# Side-chain replacements in a minibinder against ribosomal protein uL24

This site on bacterial large ribosomal subunit protein uL24 poses a mixed chemical problem. Aromatic and aliphatic side chains lie among lysines, arginines and exposed backbone, so a binder must cover nonpolar surface while accommodating polar groups that would otherwise face water.

Target sequence: MSIENSFKTRLRKGDEVIVLTGKNKGTTGKIEKIHTKTHKVTVNGVNLVKKHQKPNVAHPDGGIIDMPMPLHISNVAYLDPKSKKQSKIAYKISENGKDRIAKKSGERIGDN

The starting binder has 68 residues and forms two helices joined by a loop.

Starting sequence: SEAEAEDSRIAEAMLDRFADAFTRFVERNGLDPDDDAIMERFLRAEDRFTRNVIFPWLRRRRAARAAQ

Folding the sequences together gives this model.
């Protein structure tokens, strides 16, 4: 399995995205993790499955929790906060800086 | 302007080639591409490439147009 183009995605952790296909189509959430090797993303609140969690420091009560499972990156798109519509991301590069731009609105996408 | 937009497209292609080179670096060194630290290293390295290669190139392109 090649990992060519693993770092070419314009999506970043913390970006708001919308799911384009499948049983989760139309749901939104923030990217929690980018799985570069498998070309998938984990999105908070999306594609949840039930997992039995034993009590531990991070989850002292334990019990059954919802756990987001990865989605293929081709099945999500950046959600432009102004238009509330999906958009592709482009770079706008000038001698003054490099910015991620939502193509649909032209708005700059912040980094976190 | 059309010239600035073309330069931006060329610069974006330079970033794509940088990402390809970084991918080969990750493979060659047995690094985990899913490690958040490797992604952060990529982003910092991309920023250095932008500052040290792309911005000087863009400044030269602007200066050449102004001399016309």
């Amino acid at each position: 399995m090649s990992i060519e183009n693993s770092f070419k995605t314009r999506l970043r952790k913390g970006d708001e995205v919308i799911v384009l296909t499948g049983k989760n189509k139309g749901t939104t959430g923030k990217i929690e993790k980018i799985h570069t090797k498998t070309h998938k993303v984990t999105v908070n609140g999306v594609n949840l499955v039930k997992k039995h969690q034993k009590p531990n420091v991070a989850h002292p009560d334990g019990g059954i929790i919802d756990m987001p499972m990865p989605l293929h990156i081709s099945n999500v798109a950046y959600l432009d906060p102004k238009s509330k519509k999906q958009s592709k991301i482009a770079y706008k590069i000038s001698e003054n800086g490099k910015d991620r731009i939502a193509k649909k609105s032209g708005e700059r996408i912040g980094d976190n | 302007s059309e010239a600035e937009a073309e330069d931006s497209r060329i610069a974006e292609a330079m970033l794509d080639r940088f990402a390809d080179a970084f991918t080969r670096f990750v493979e060659r060194n047995g690094l985990d591409p899913d490690d958040d630290a490797i992604m952060e290293r990529f982003l910092r390295a991309e920023d250095r490439f932008t500052r040290n290669v792309i911005f000087p190139w863009l400044r030269r392109r602007r200066a050449a147009r102004a001399a016309q």

All structures are computed, as is every verdict on whether a replacement helps, harms or leaves binding alone; nothing is measured. Each step modifies the best design so far, called the current lead, and is compared with it.

## Step 1. Asp34Asn/Glu46Thr

Asp34Asn/Glu46Thr scores below the starting design and is dropped. In the binder's loop, Asp34 hydrogen-bonds to the backbone of target Thr36 and Lys37, while Glu46 in helix 2 forms a salt bridge with target Lys98. The variant gives up both carboxylates and cannot be placed reliably, so neither replacement can be singled out.

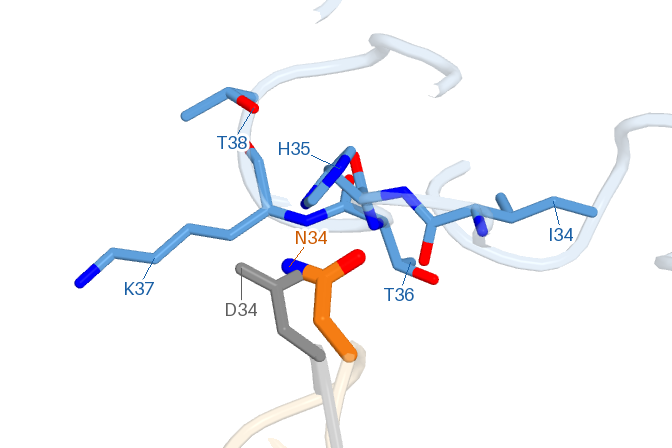
Asp34Asn is overlaid on the earlier pose, with the old side chain gray, the new one orange and target residues, including His35, Thr36 and Lys37, blue. In every panel, a dashed line is a polar contact in that particular model; the text follows the consensus of the predictions, so the two can differ.

## Step 2. Glu46Gln

Glu46Gln scores above the starting design and becomes the current lead. The salt bridge to target Lys98 gives way to hydrogen bonds with both that lysine and target Tyr91. An amide can donate as well as accept hydrogen bonds, which may suit this pair of partners.

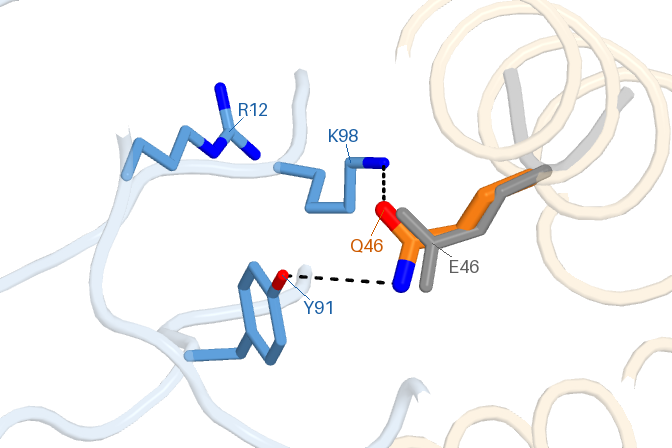
Glu46Gln is shown with target Arg12, Tyr91 and Lys98.

## Step 3. Phe42Ile

With Phe42Ile, in helix 2, the design scores far below the current lead. Binder Phe42 rests against target Phe7, whereas the variant has no dependable pose. A shorter, branched side chain probably cannot replace the contact between rings.

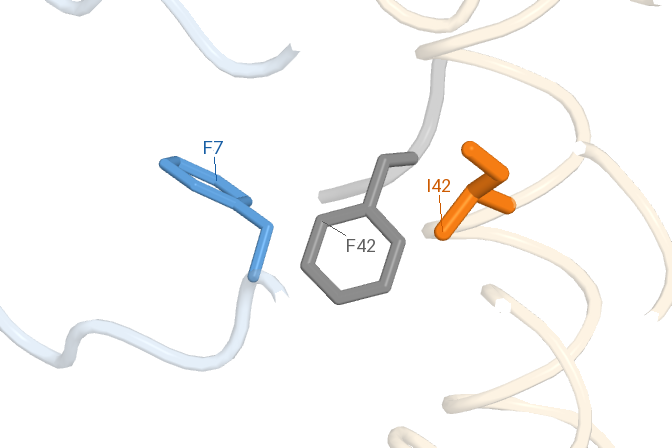
Phe42Ile is shown beside target Phe7.

## Step 4. Ala11Asp

Ala11Asp, in helix 1, also scores far below the current lead. The alanine methyl group touches target Ile93, and a charge there would probably shed water without finding a partner. The variant's placement is too uncertain to confirm this.

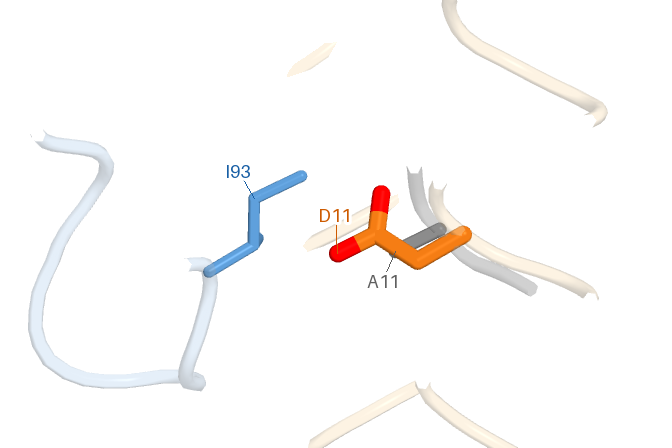
Ala11Asp is overlaid on the earlier pose beside target Ile93.

## Step 5. Phe22Ala

The helix 1 replacement Phe22Ala scores below the current lead. The original ring lies against target Phe7, which alanine hardly reaches, suggesting a cost from lost nonpolar contact.

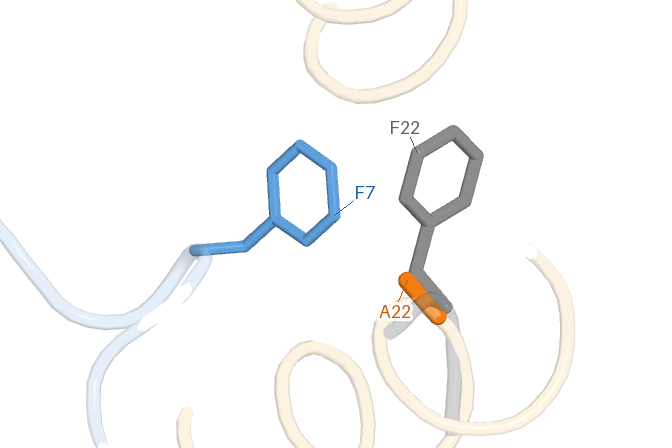
Phe22Ala is shown beside target Phe7.

## Step 6. Ser8Asn

Ser8Asn, early in helix 1, scores above the current lead and is carried forward. Serine hydrogen-bonds to the backbone of target Ile93, while asparagine reaches the backbone of both Tyr91 and Ile93. This fuller engagement of the target strand seems to outweigh a lost contact between binder Thr23 and target Ile3.

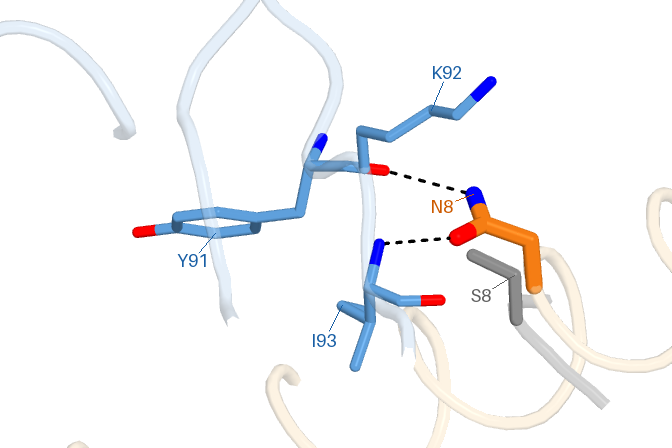
Ser8Asn is shown with target Tyr91, Lys92 and Ile93.

## Step 7. Glu12Gln

Glu12Gln, in helix 1, scores far below the current lead. Glutamate forms a salt bridge with target Arg10 and a hydrogen bond to the backbone of target Tyr91. Glutamine retains only packing against that tyrosine, and the pose shifts. Since the side chains are similar in size, the missing charge is the likely cause.

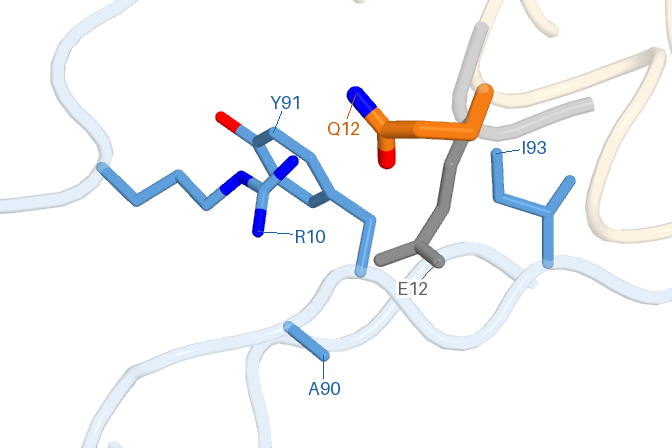
Glu12Gln is shown with target Arg10, Tyr91 and Ile93.

## Step 8. Phe42Tyr/Phe55Ile

The helix 2 pair Phe42Tyr/Phe55Ile scores above the current lead, and both replacements are kept. Binder Tyr42 preserves the ring contact with target Phe7 and adds a hydrogen bond to its backbone. Binder Ile55 still touches target Glu95 but loses the phenylalanine's contacts with target Ser94 and Gly97. The new hydrogen bond is a plausible benefit, although neither replacement is tested alone.

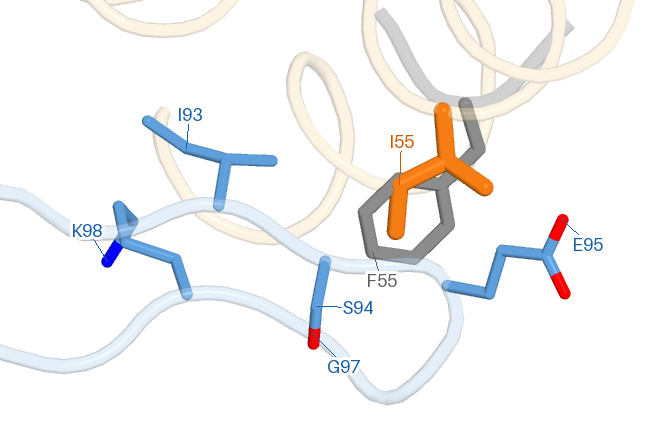
Phe55Ile is shown with target Ser94, Glu95 and Gly97.

## Step 9. Asp34Tyr/Ile55Ser

The design carrying Asp34Tyr/Ile55Ser scores far below the current lead. Binder Tyr34 lies against target Lys33 and His35, but the loop's hydrogen bonds from this position to target Lys33, Thr36 and Lys37 disappear. Binder Ser55 gains one to the backbone of target Ser94. Poorer anchoring of the loop may dominate, though the two effects cannot be separated.

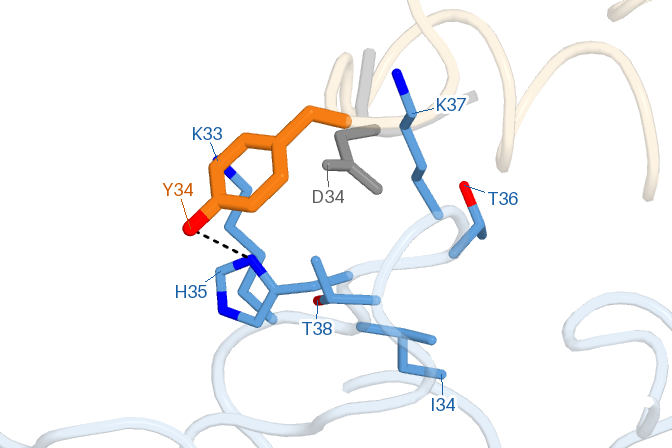
Asp34Tyr is shown with target Lys33, His35, Thr36 and Lys37.

## Step 10. Glu12Tyr

Glu12Tyr scores far below the current lead. The new residue keeps both the packing and the backbone hydrogen bond with target Tyr91, but loses the salt bridge to target Arg10. Binder Asn8 and Ala11 also lose their strand contacts. Together with Glu12Gln, this points to a need for negative charge, with bulk perhaps an added burden.

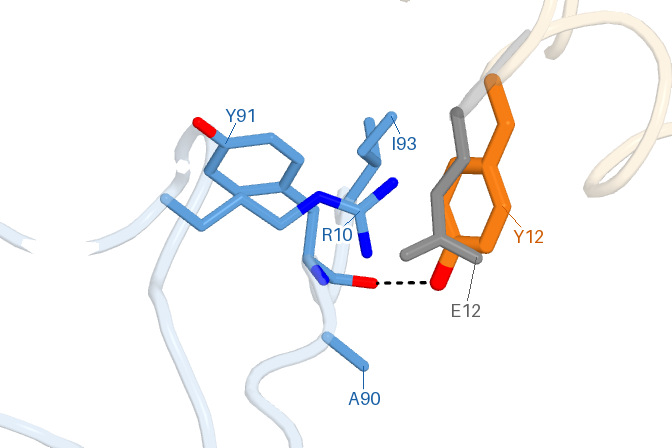
Glu12Tyr is shown with target Arg10, Tyr91 and Ile93.

## Step 11. Ala19Thr

In helix 1, Ala19Thr scores below the current lead. Both side chains touch target Phe7 and Lys8, and the variant gains packing elsewhere, so the contacts do not explain the result. Threonine's lower helix propensity may contribute.

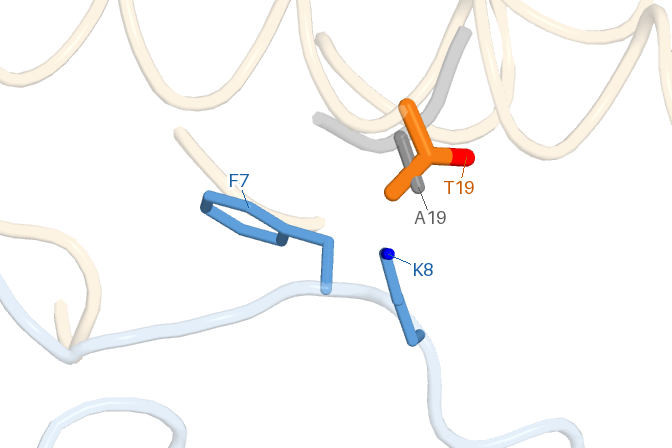
Ala19Thr is shown with target Phe7 and Lys8.

## Step 12. Ile55Val

Ile55Val scores about level with the current lead, which retains isoleucine. Valine maintains the contact with target Glu95, suggesting that the extra carbon of isoleucine matters little.

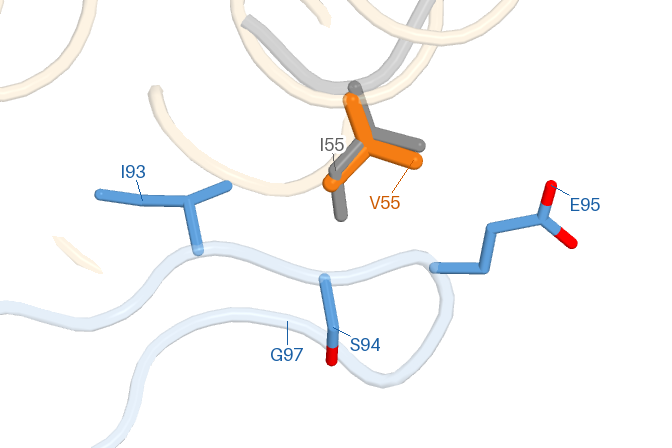
Ile55Val is shown with target Ser94, Glu95 and Gly97.

## Step 13. Gln46Glu

The reversion Gln46Glu scores far below the current lead. Glutamate forms salt bridges with target Arg12 and Lys98 but gives up the hydrogen bond to target Tyr91, and binder Asp16 loses its bridge to target Arg10. As in step 2, the neutral amide appears to fit the wider polar network better, despite the positive charges nearby.

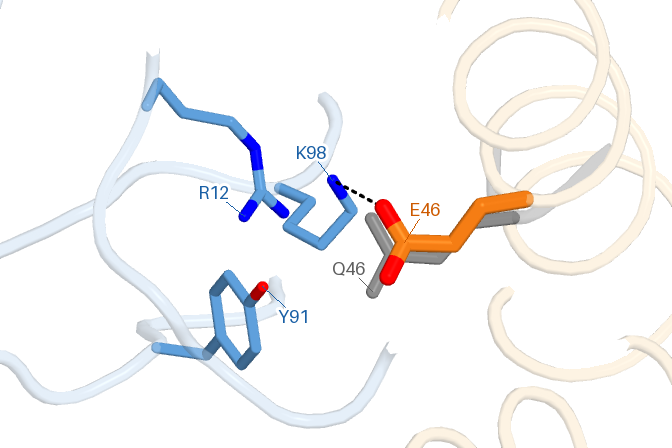
Gln46Glu is shown with target Arg12, Tyr91 and Lys98.

## Step 14. Phe22Leu

Phe22Leu scores far below the current lead. Leucine, like alanine earlier, only grazes target Phe7, suggesting that this contact needs the reach and flat face of a ring. The contacts do not show why this decline is larger than alanine's.

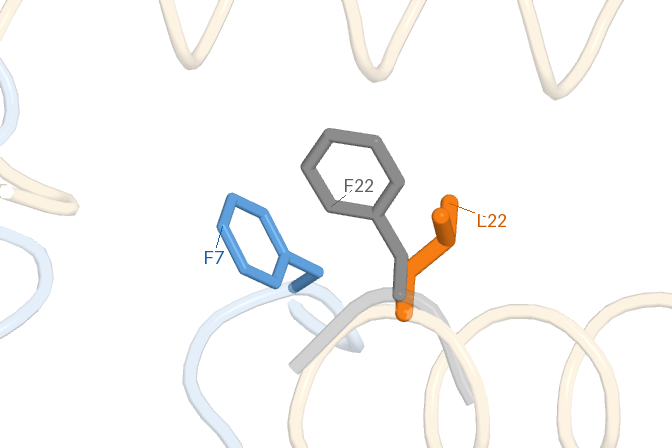
Phe22Leu is shown beside target Phe7.

## Step 15. Asn8Trp/Thr23Val

With Asn8Trp/Thr23Val, both in helix 1, the design scores far below the current lead. Binder Trp8 leans on target Tyr91 and Ile93 instead of hydrogen-bonding to their backbone, and binder Ala11 and Glu12 lose contact with that strand. Binder Val23 packs against target Ile3 and Phe7, which threonine only brushes. Disruption along the strand may outweigh the added packing, but neither replacement is isolated.

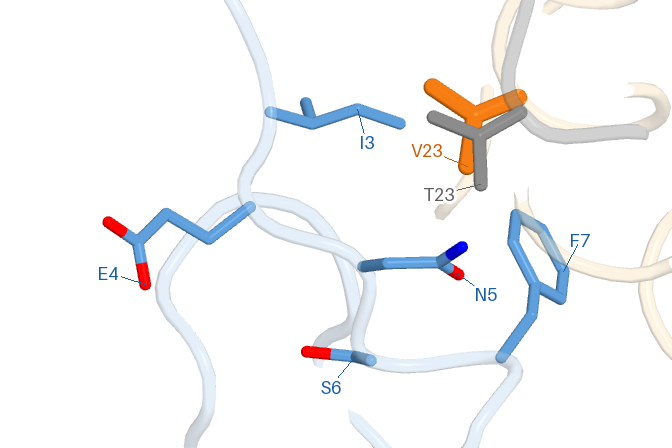
Thr23Val is shown with target Ile3, Asn5 and Phe7.

## Step 16. Arg59Gly

Arg59Gly, late in helix 2, scores about the same as the current lead and is not adopted. Arginine touches target Glu95, whereas glycine makes no persistent contact, so this interaction appears dispensable.

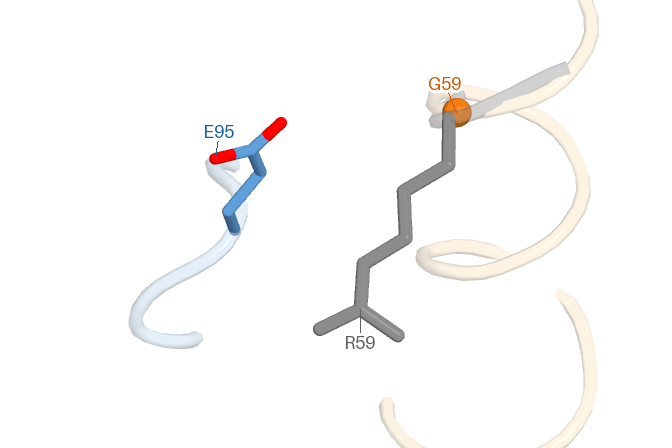
Arg59Gly is shown beside target Glu95.

## Step 17. Ala11Gln/Glu27His

The helix 1 pair Ala11Gln/Glu27His scores far below the current lead. Binder Gln11 still meets target Ile93, but binder Asn8 and Glu12 lose their hydrogen bonds to the strand backbone. Binder His27 merely skims target Ile3, where glutamate has no lasting contact. Crowding at position 11 would fit the Ala11Asp result, although the histidine may also contribute.

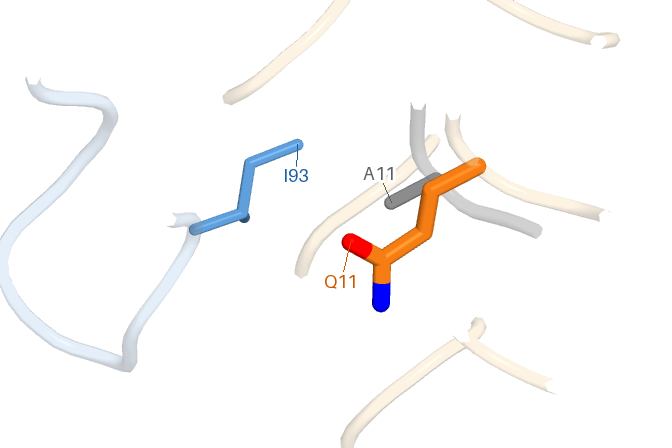
Ala11Gln is shown beside target Ile93.

## Step 18. Asn8Glu

Asn8Glu scores below the current lead. The hydrogen bonds to the backbone of target Tyr91 and Ile93 vanish, and glutamate finds no stable partner. Binder Ala11 and Glu12 also lose packing on the strand. A longer side chain that cannot donate a hydrogen bond is probably mismatched here.

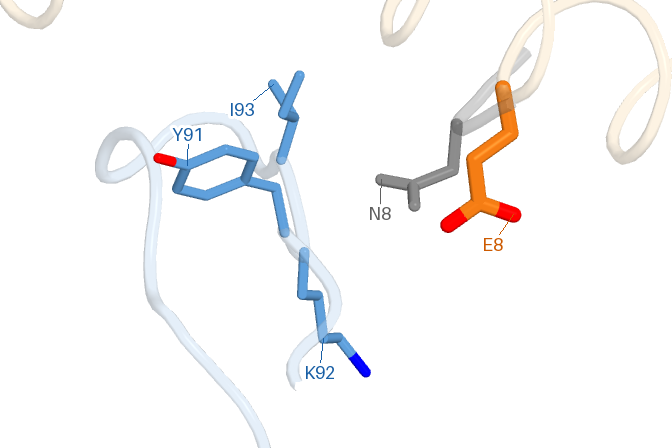
Asn8Glu is shown with target Tyr91, Lys92 and Ile93.

## The final design and what the predictions favor

The best design is that of step 8, carrying Ser8Asn/Phe42Tyr/Glu46Gln/Phe55Ile. It scores far above the starting design, and its interface is predicted with confidence.

Final sequence: SEAEAEDNRIAEAMLDRFADAFTRFVERNGLDPDDDAIMERYLRAQDRFTRNVIIPWLRRRRAARAAQ

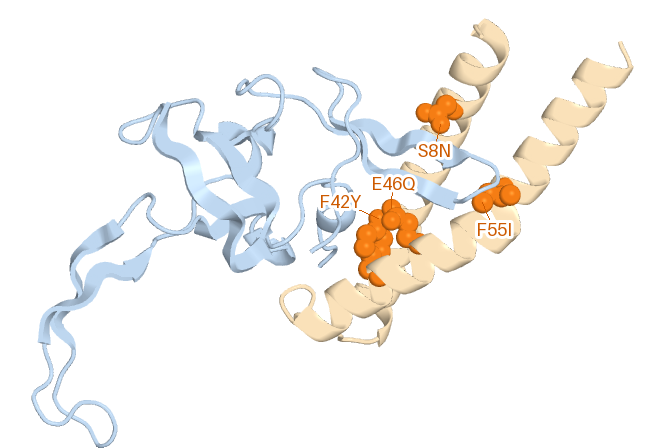
The final complex is shown with the target pale blue, the binder pale orange and the side chains that differ from the start as orange spheres.

Around target Phe7, the predictions favor aromatic rings at binder positions 22 and 42, where tyrosine at 42 can also bond to the backbone. Alanine is preferred to threonine at position 19. Along the target strand bearing Tyr91 and Ile93, they favor asparagine at binder position 8 for backbone hydrogen bonds and a small nonpolar residue at 11.

The preference for charge is local. Binder position 12 favors glutamate facing target Arg10, whereas position 46 favors neutral glutamine facing target Tyr91 and Lys98. Binder Asp34 appears to anchor the loop, though it is only ever replaced alongside another residue. The outer part of helix 2 is more tolerant, accepting valine at 55 or glycine at 59.

For predicted binding, the changes to avoid are aliphatic substitutes for the two rings, loss of the charge at binder position 12, an acid at 8, 11 or 46, and probably any bulk that displaces helix 1 from its hydrogen bonds with the target strand.